# Reading side-chain changes in a minibinder for a bacterial HTH protein

A phenylalanine on one of the target's helices lies against the first helix of a 93-residue minibinder, with acidic side chains and a proline-containing loop elsewhere in the site. The target is a bacterial HTH cro/C1-type domain-containing protein. All structures and shifts in binding here are computed, not measured.

Target sequence: MNVKLIKTEEDYQVALQRLEEIFSAEPDAPEGDELEVLSFLIDSYEKEHFPIEVPDPIEAVKFRMEQLGIKQKDLAEVLGFKSRVSEVLNRKRKLTLEMIRNLHKRLNIPTNVLIQEY

Starting binder sequence: MLQRLIFEAYFLAVDFYDDLQAAKSIEEVKKLVDEGIKKSDDLLKKIDEAGIDDELFIVQVRRIKRNVKLSLIQKALGEKPVLFEDFYNSIMN

The two are predicted to dock like this:
Amino acid sequence: MNVKLIKTEEDYQVALQRLEEIFSAEPDAPEGDELEVLSFLIDSYEKEHFPIEVPDPIEAVKFRMEQLGIKQKDLAEVLGFKSRVSEVLNRKRKLTLEMIRNLHKRLNIPTNVLIQEY
Amino acid sequence: MLQRLIFEAYFLAVDFYDDLQAAKSIEEVKKLVDEGIKKSDDLLKKIDEAGIDDELFIVQVRRIKRNVKLSLIQKALGEKPVLFEDFYNSIMN
Repeated sequence: MNVKLIKTEEDYQVALQRLEEIFSAEPDAPEGDELEVLSFLIDSYEKEHFPIEVPDPIEAVKFRMEQLGIKQKDLAEVLGFKSRVSEVLNRKRKLTLEMIRNLHKRLNIPTNVLIQEY
Repeated sequence: MLQRLIFEAYFLAVDFYDDLQAAKSIEEVKKLVDEGIKKSDDLLKKIDEAGIDDELFIVQVRRIKRNVKLSLIQKALGEKPVLFEDFYNSIMN
């Protein structure tokens, strides 16, 4: 096992290539240990160089409804009145804490996405 | 197109983490991981076919795939899936 910090783009590409070579490793094989170590090294580099963008809350709700096949009428139970659903989706009404909890519980949308200002 | 693929990746990660927490056996974990890898590969294929060259996003999808695989290794060893957990929590922030 060759353990080396990833400091450059070249180091990163070499590490990615090695990861691909051992990706199918079983947990109890020597390559399984290498996959674990390599994954931590690569993740450390990626965390620093490739920040994660948090998606827009209303677009996330719309996408999740479409993904799960949920119609506005089904969402009305979560958010209250039928007109409240349309107003929320059209950004005319802000999400309340109760709405955020229900969207999180029912649609599995992370609350940090839902509490963003908009 | 790009925004919708970003949401696909985002909810792939969210759903995988929740399913992983609910899994009751290593056999269930293996199935979830195989499915997660397949979904990640399908997403990478869609990105390539769409001609998308957004490196920030592509890296995040590859990161999801790698951390899905690592979750199997860690669960089999009785460890917490710390890199996936960290990724999931960073989405929350």

Each trial makes one change to the parent, meaning the best binder so far.

## 1. I73E

Q: Binder Ile73, in helix 3, rests against target Pro27 and Leu35. How does I73E alter recognition of the target?

A: Predicted recognition is about unchanged, and the parent stays. Glutamate keeps target Pro27, trades Leu35 for Gly32 and approaches the similarly charged Asp33, suggesting a tolerant position.

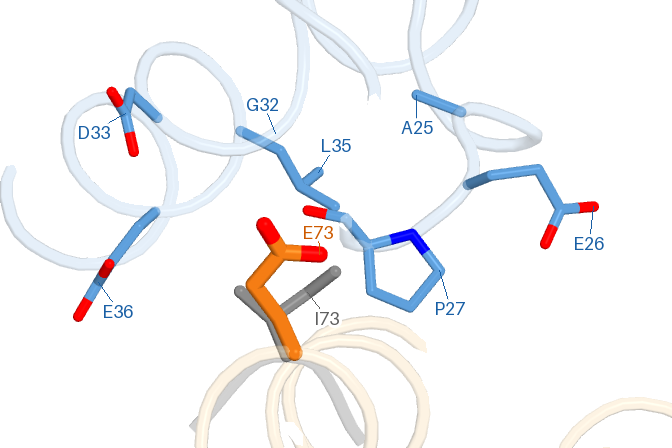
I73E, with the old side chain gray, the new one orange, and target residues including Pro27, Gly32, Asp33 and Leu35 blue. Throughout, dashed lines are the polar contacts of just the one model drawn; the description keeps to bonds found in a majority of the models.

## 2. R66P

Q: Binder Arg66, in helix 3, touches target Leu19 and forms salt bridges with Asp43 and Glu46. What would you expect R66P to do to binding strength?

A: Weaken it greatly, the prediction says. Proline retains only the contact with target Leu19. It has no charge and cannot donate a helical backbone hydrogen bond, so both lost salt bridges and a strained helix may contribute.

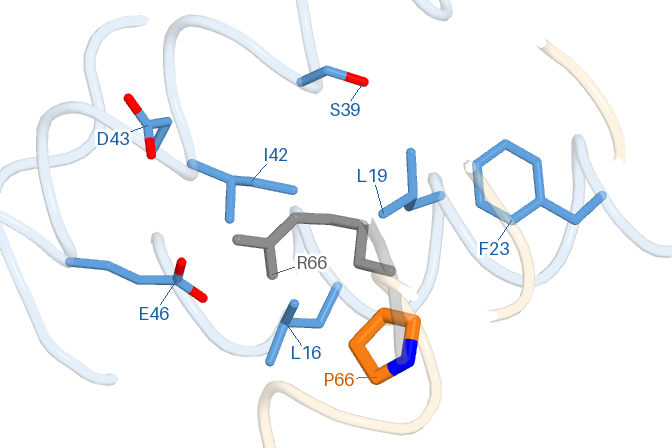
R66P beside target Leu19, Asp43 and Glu46.

## 3. F7A

Q: Binder Phe7, in helix 1, lies against target Pro55, Glu59, Ala60 and Phe63. What is the expected effect of F7A?

A: It is expected to enhance binding, and this variant becomes the parent. Alanine still touches target Pro55 and Phe63. Binder Gln3 gains a hydrogen bond to the target's Asp56 backbone, while binder Ile6 and Tyr10 reach target Glu53 and Val54, respectively. Although hydrogen bonds from binder Asp15 to target Asn108 and binder Gln60 to target Phe50 disappear, removing the ring may let the helix settle more comfortably.

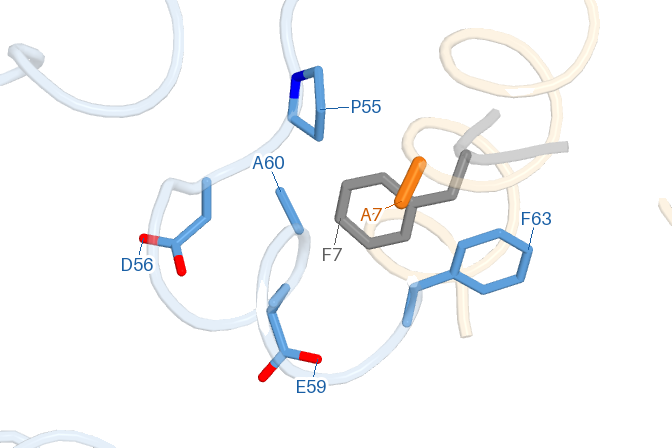
F7A beside target Pro55, Glu59, Ala60 and Phe63.

## 4. R4A

Q: Binder Arg4, in helix 1, contacts target Phe63 and pairs with Glu66. Does the R4A variant hold on as well as the parent?

A: Yes, about as well in the prediction, so the parent stays. Alanine loses both contacts and only grazes target Glu59. The salt bridge seems dispensable, perhaps because water competes for these charges.

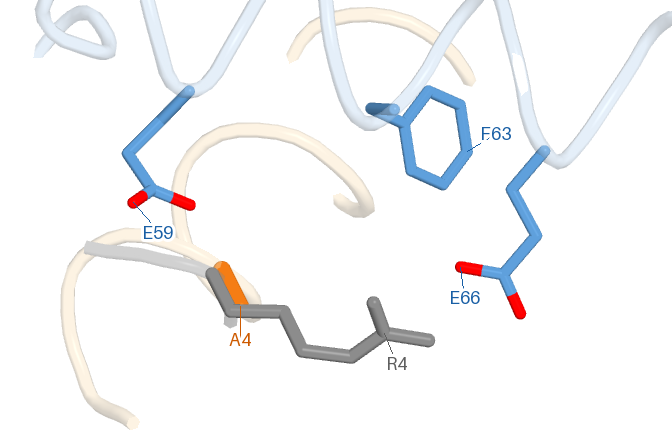
R4A with target Glu59, Phe63 and Glu66.

## 5. D15T

Q: Binder Asp15, in helix 1, forms a salt bridge with target Arg64 and a hydrogen bond with Gln67. Does D15T impair binding?

A: Yes, predicted binding is impaired. Neutral threonine hardly reaches either partner, and binder Tyr10 and Leu83 lose target Val54 and Phe40, respectively. The missing charge pair is a likely cause.

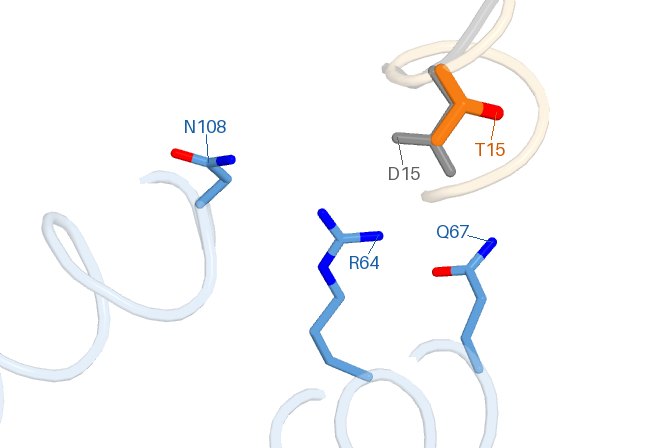
D15T near target Arg64, Gln67 and Asn108.

## 6. Q60L

Q: Binder Gln60, in helix 3, touches target Ile52 and hydrogen-bonds to the Glu53 backbone. How does Q60L alter recognition?

A: Modelled recognition is much the same, and the change is set aside. Leucine keeps target Ile52 but cannot make the hydrogen bond, and binder Arg63 loses its salt bridge to target Asp43. Neither polar link appears essential.

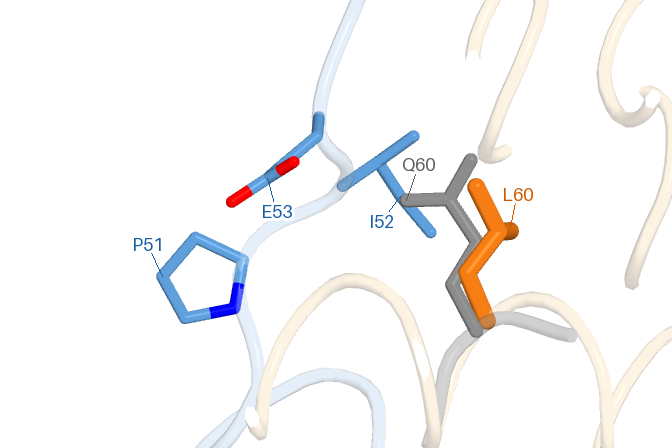
Q60L beside target Pro51, Ile52 and Glu53.

## 7. E79D

Q: Binder Glu79, in a loop, sits near the like charge of target Glu36. What would you expect E79D to do to binding strength?

A: Probably nothing, by the prediction, and the parent stays. Aspartate is shorter but still negative and still near target Glu36, so any repulsion presumably persists.

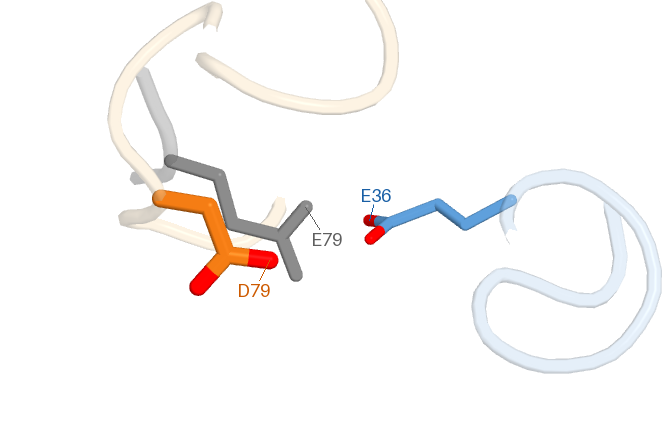
E79D near target Glu36.

## 8. I73Y

Q: In the current parent, binder Ile73 touches target Phe23 and Leu35. What is the expected effect of I73Y?

A: It is expected to have essentially no effect, so isoleucine remains. Tyrosine keeps target Leu35 but loses Phe23. As with glutamate, the particular contacts here seem to matter little.

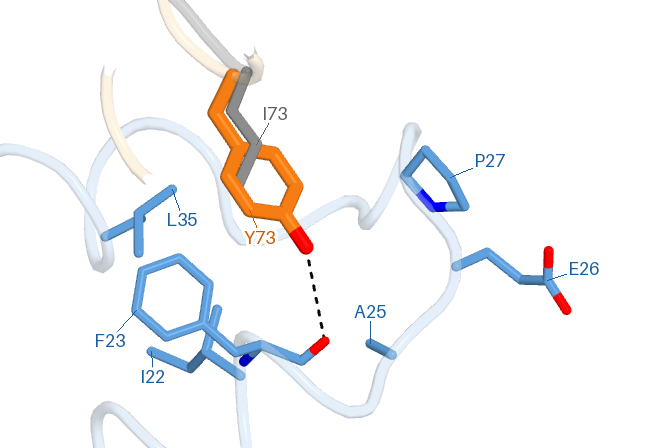
I73Y with target Phe23, Pro27 and Leu35.

## 9. A7I

Q: Binder Ala7 sits against target Pro55 and Phe63. Does the A7I variant hold on as well as the parent?

A: No, it is predicted to hold on less well. Isoleucine adds target Glu59 and Ala60, which phenylalanine also touched, while binder Phe11 loses Ala60. Both larger residues trail alanine, suggesting that bulk here hinders the fit of the surrounding helix.

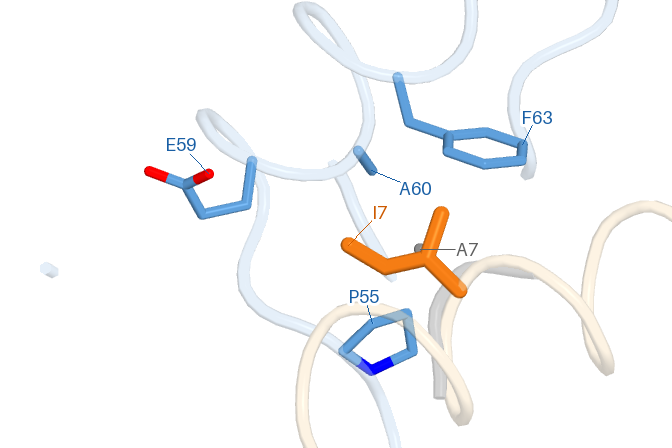
A7I among target Pro55, Glu59, Ala60 and Phe63.

## 10. I6K

Q: Binder Ile6, in helix 1, contacts target Glu53 and Pro55. Does I6K impair binding?

A: No, predicted binding is left intact, and the parent stays. Lysine forms a salt bridge with target Glu53. This may offset reduced packing against target Val54 and Pro55 and a lost hydrogen bond to the Asp56 backbone.

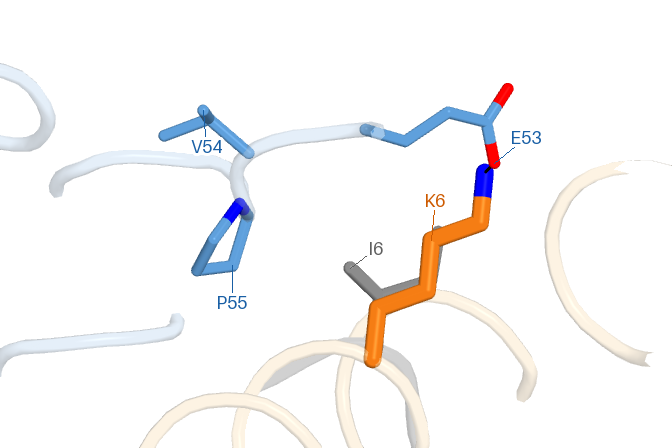
I6K beside target Glu53, Val54 and Pro55.

## 11. R63P

Q: Binder Arg63, in helix 3, forms salt bridges with target Asp43 and Glu46. How does R63P alter recognition?

A: Predicted recognition worsens. Proline only brushes target Glu46, and contacts shift around the start of binder helix 3. As at position 66, the cost may come from lost charge, a distorted backbone or both.

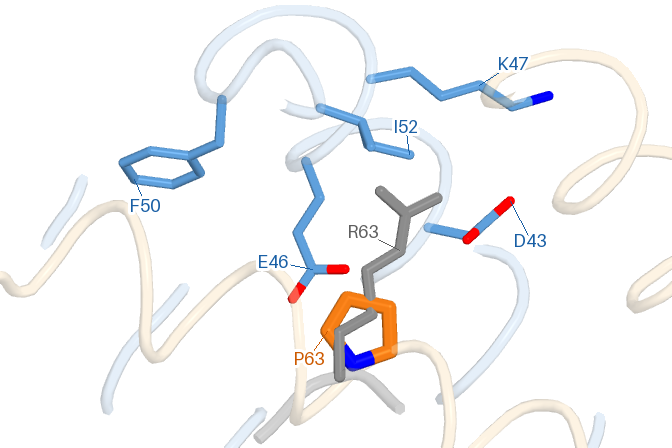
R63P with target Asp43, Glu46 and Phe50.

## 12. L56V

Q: Binder Leu56, in helix 3, meets target Phe50, Pro51 and Glu53. What would you expect L56V to do to binding strength?

A: Probably nothing, as computed, so leucine stays. Valine reaches the same residues, and a smaller nonpolar group apparently suffices against this loop.

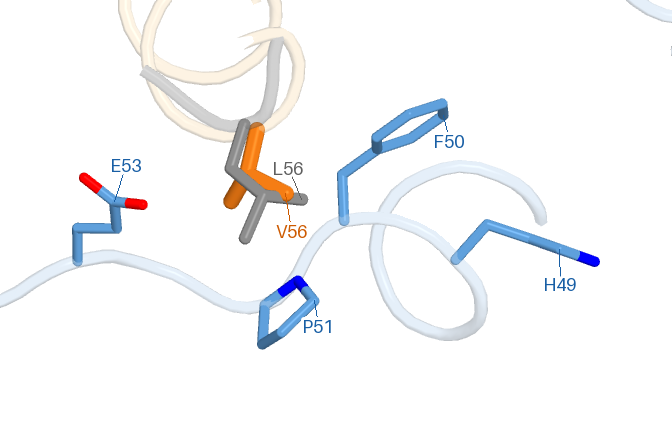
L56V against target Phe50, Pro51 and Glu53.

## 13. I6M

Q: Binder Ile6 lies along the target loop at Glu53 and Pro55. What is the expected effect of I6M?

A: No appreciable effect is expected, and the parent is kept. Flexible methionine retains both contacts and adds target Val54. Together with lysine, it suggests that this position accepts varied chemistry.

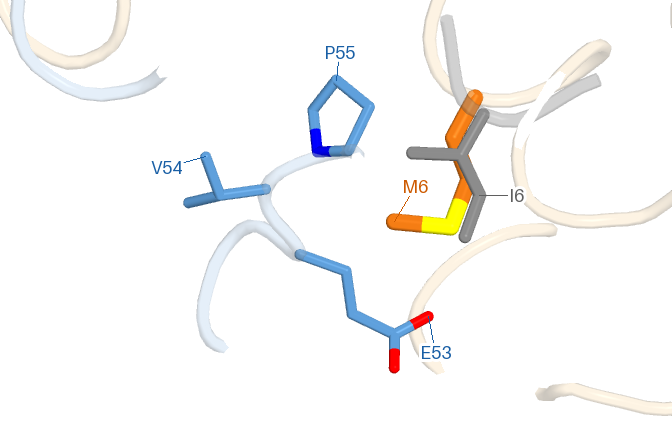
I6M alongside target Glu53, Val54 and Pro55.

## 14. V59F

Q: Binder Val59, in helix 3, touches target Glu46 and Phe50. Does the V59F variant hold on as well as the parent?

A: Yes, about as well in the model, and valine remains. The ring meets target Phe50 but not Glu46, while binder Glu55 loses Phe50. The added bulk seems to redistribute contacts without net benefit.

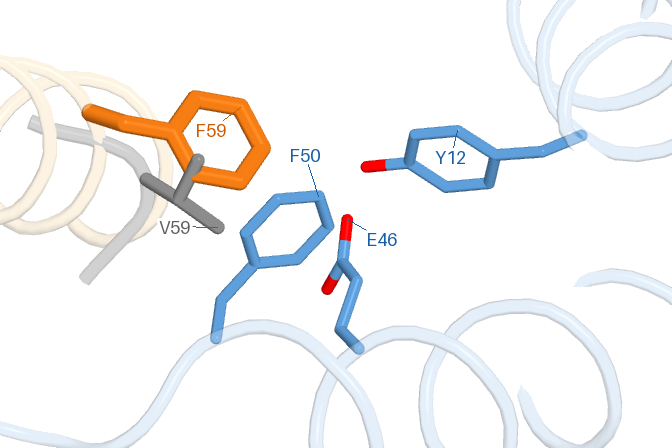
V59F near target Tyr12, Glu46 and Phe50.

## 15. D15E

Q: Binder Asp15 pairs with target Arg64 and hydrogen-bonds to Gln67. Does D15E impair binding?

A: No, computed binding is left intact, and aspartate stays. Glutamate preserves both interactions, though binder Asp18 loses its hydrogen bond to target Asn108. Extra length appears acceptable when the negative charge remains.

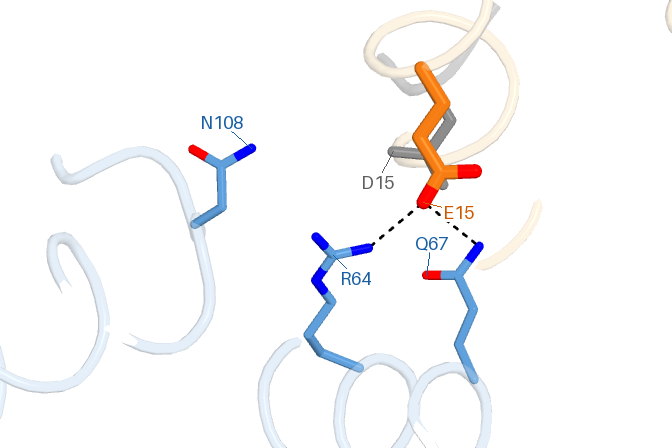
D15E with target Arg64, Gln67 and Asn108.

## 16. D15N

Q: Binder Asp15 again starts with target Arg64 and Gln67 as partners. How does D15N alter recognition?

A: Recognition is predicted to worsen. Asparagine keeps the hydrogen bond to target Gln67 but loses the Arg64 salt bridge, with no other contacts altered. Its size nearly matches aspartate's, which points to charge as the cause and fits the threonine and glutamate results.

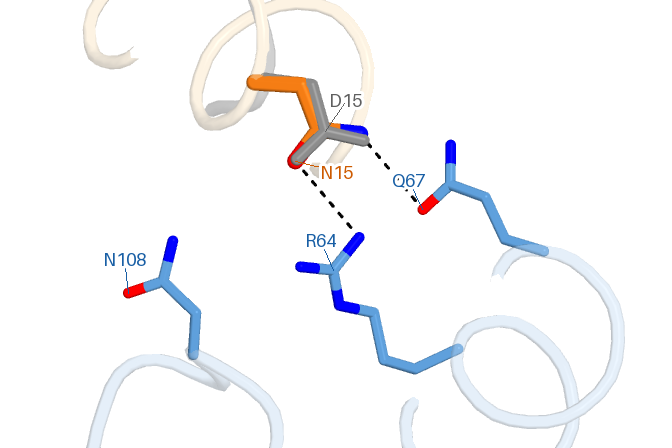
D15N beside target Arg64 and Gln67.

## 17. Q60N

Q: Binder Gln60 contacts target Ile52 and the Glu53 backbone. What would you expect Q60N to do to binding strength?

A: Probably nothing, according to the prediction, so the parent stands. The shorter amide keeps target Ile52 and hydrogen-bonds to the Pro51 backbone instead. Every residue tried here touches Ile52, which may be enough.

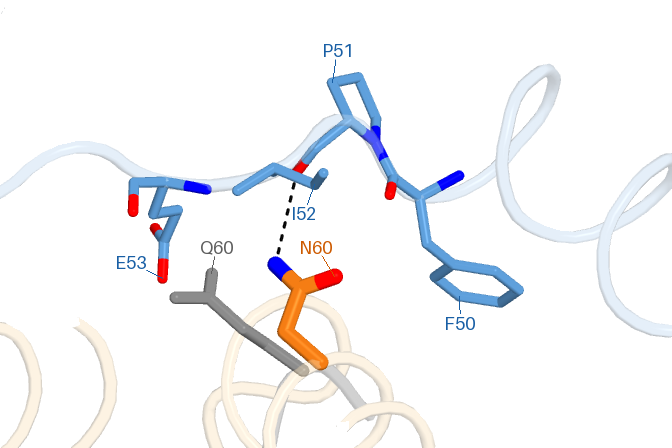
Q60N against target Pro51, Ile52 and Glu53.

## 18. L83F

Q: Binder Leu83, in helix 4, rests on target Ser39, Phe40 and Asp43. What is the expected effect of L83F?

A: It is expected to enhance binding, and this variant becomes the parent. Phenylalanine keeps target Ser39 and Phe40 and exchanges Asp43 for Glu36. Among other shifts, binder Arg63 gains a hydrogen bond to the target's Phe50 backbone, but that also appears in variants with no predicted gain. A broad ring fitting the target helix beside Phe40 is the likelier explanation.

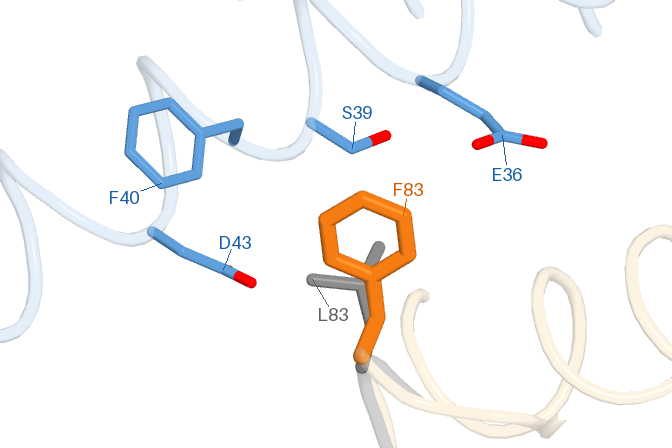
L83F against target Glu36, Ser39, Phe40 and Asp43.

## 19. L56A

Q: Binder Leu56 now touches target Phe50 and Pro51. Does the L56A variant hold on as well as the parent?

A: Yes, it is predicted to hold on about as well, and the parent stays. Alanine keeps target Phe50 and gives up Pro51. As with valine, leucine's full bulk seems unnecessary.

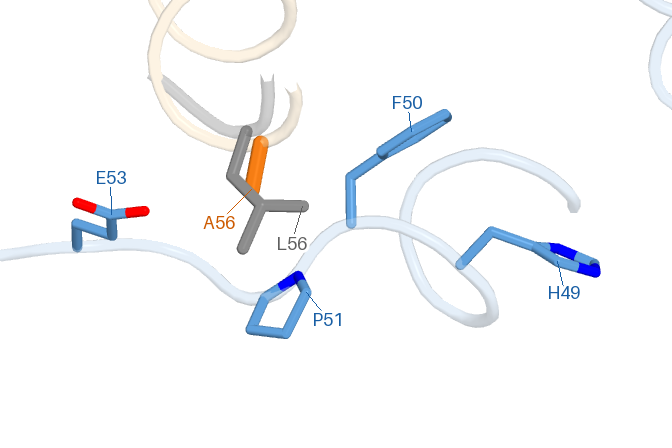
L56A near target Phe50 and Pro51.

## The best design and what the target wants

The best design carries F7A and L83F, and its predicted binding is far better than that of the starting binder.

Final binder sequence: MLQRLIAEAYFLAVDFYDDLQAAKSIEEVKKLVDEGIKKSDDLLKKIDEAGIDDELFIVQVRRIKRNVKLSLIQKALGEKPVFFEDFYNSIMN

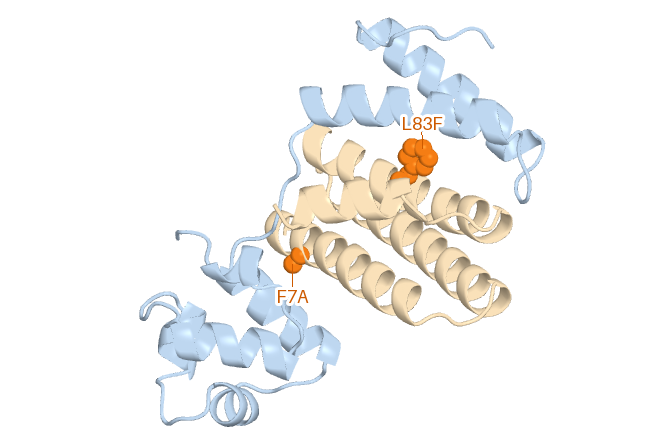
The whole final complex, with the target pale blue, the binder pale orange, and the side chains changed by F7A and L83F as orange spheres.

On binder helix 1, the predictions favor a small side chain at position 7, facing target Pro55 and Phe63, and a negative charge at position 15, facing target Arg64. Binder Tyr10 and Phe11 cover a largely nonpolar patch including target Pro55, Phe63, Ile109 and Pro110, although no trial tests their contribution.

On helix 3, the predictions favor keeping binder Arg63 and Arg66 opposite the acidic patch of target Asp43 and Glu46, with the caveat that proline is the only alternative tried. On helix 4, they favor aromatic phenylalanine over leucine at position 83, beside target Phe40.

Binder positions 4, 6, 56, 59, 60, 73 and 79 accept the changes tried with little predicted effect. The choices to avoid, by these predictions, are bulk at position 7, a neutral residue at position 15, and proline in place of either of those helix 3 arginines.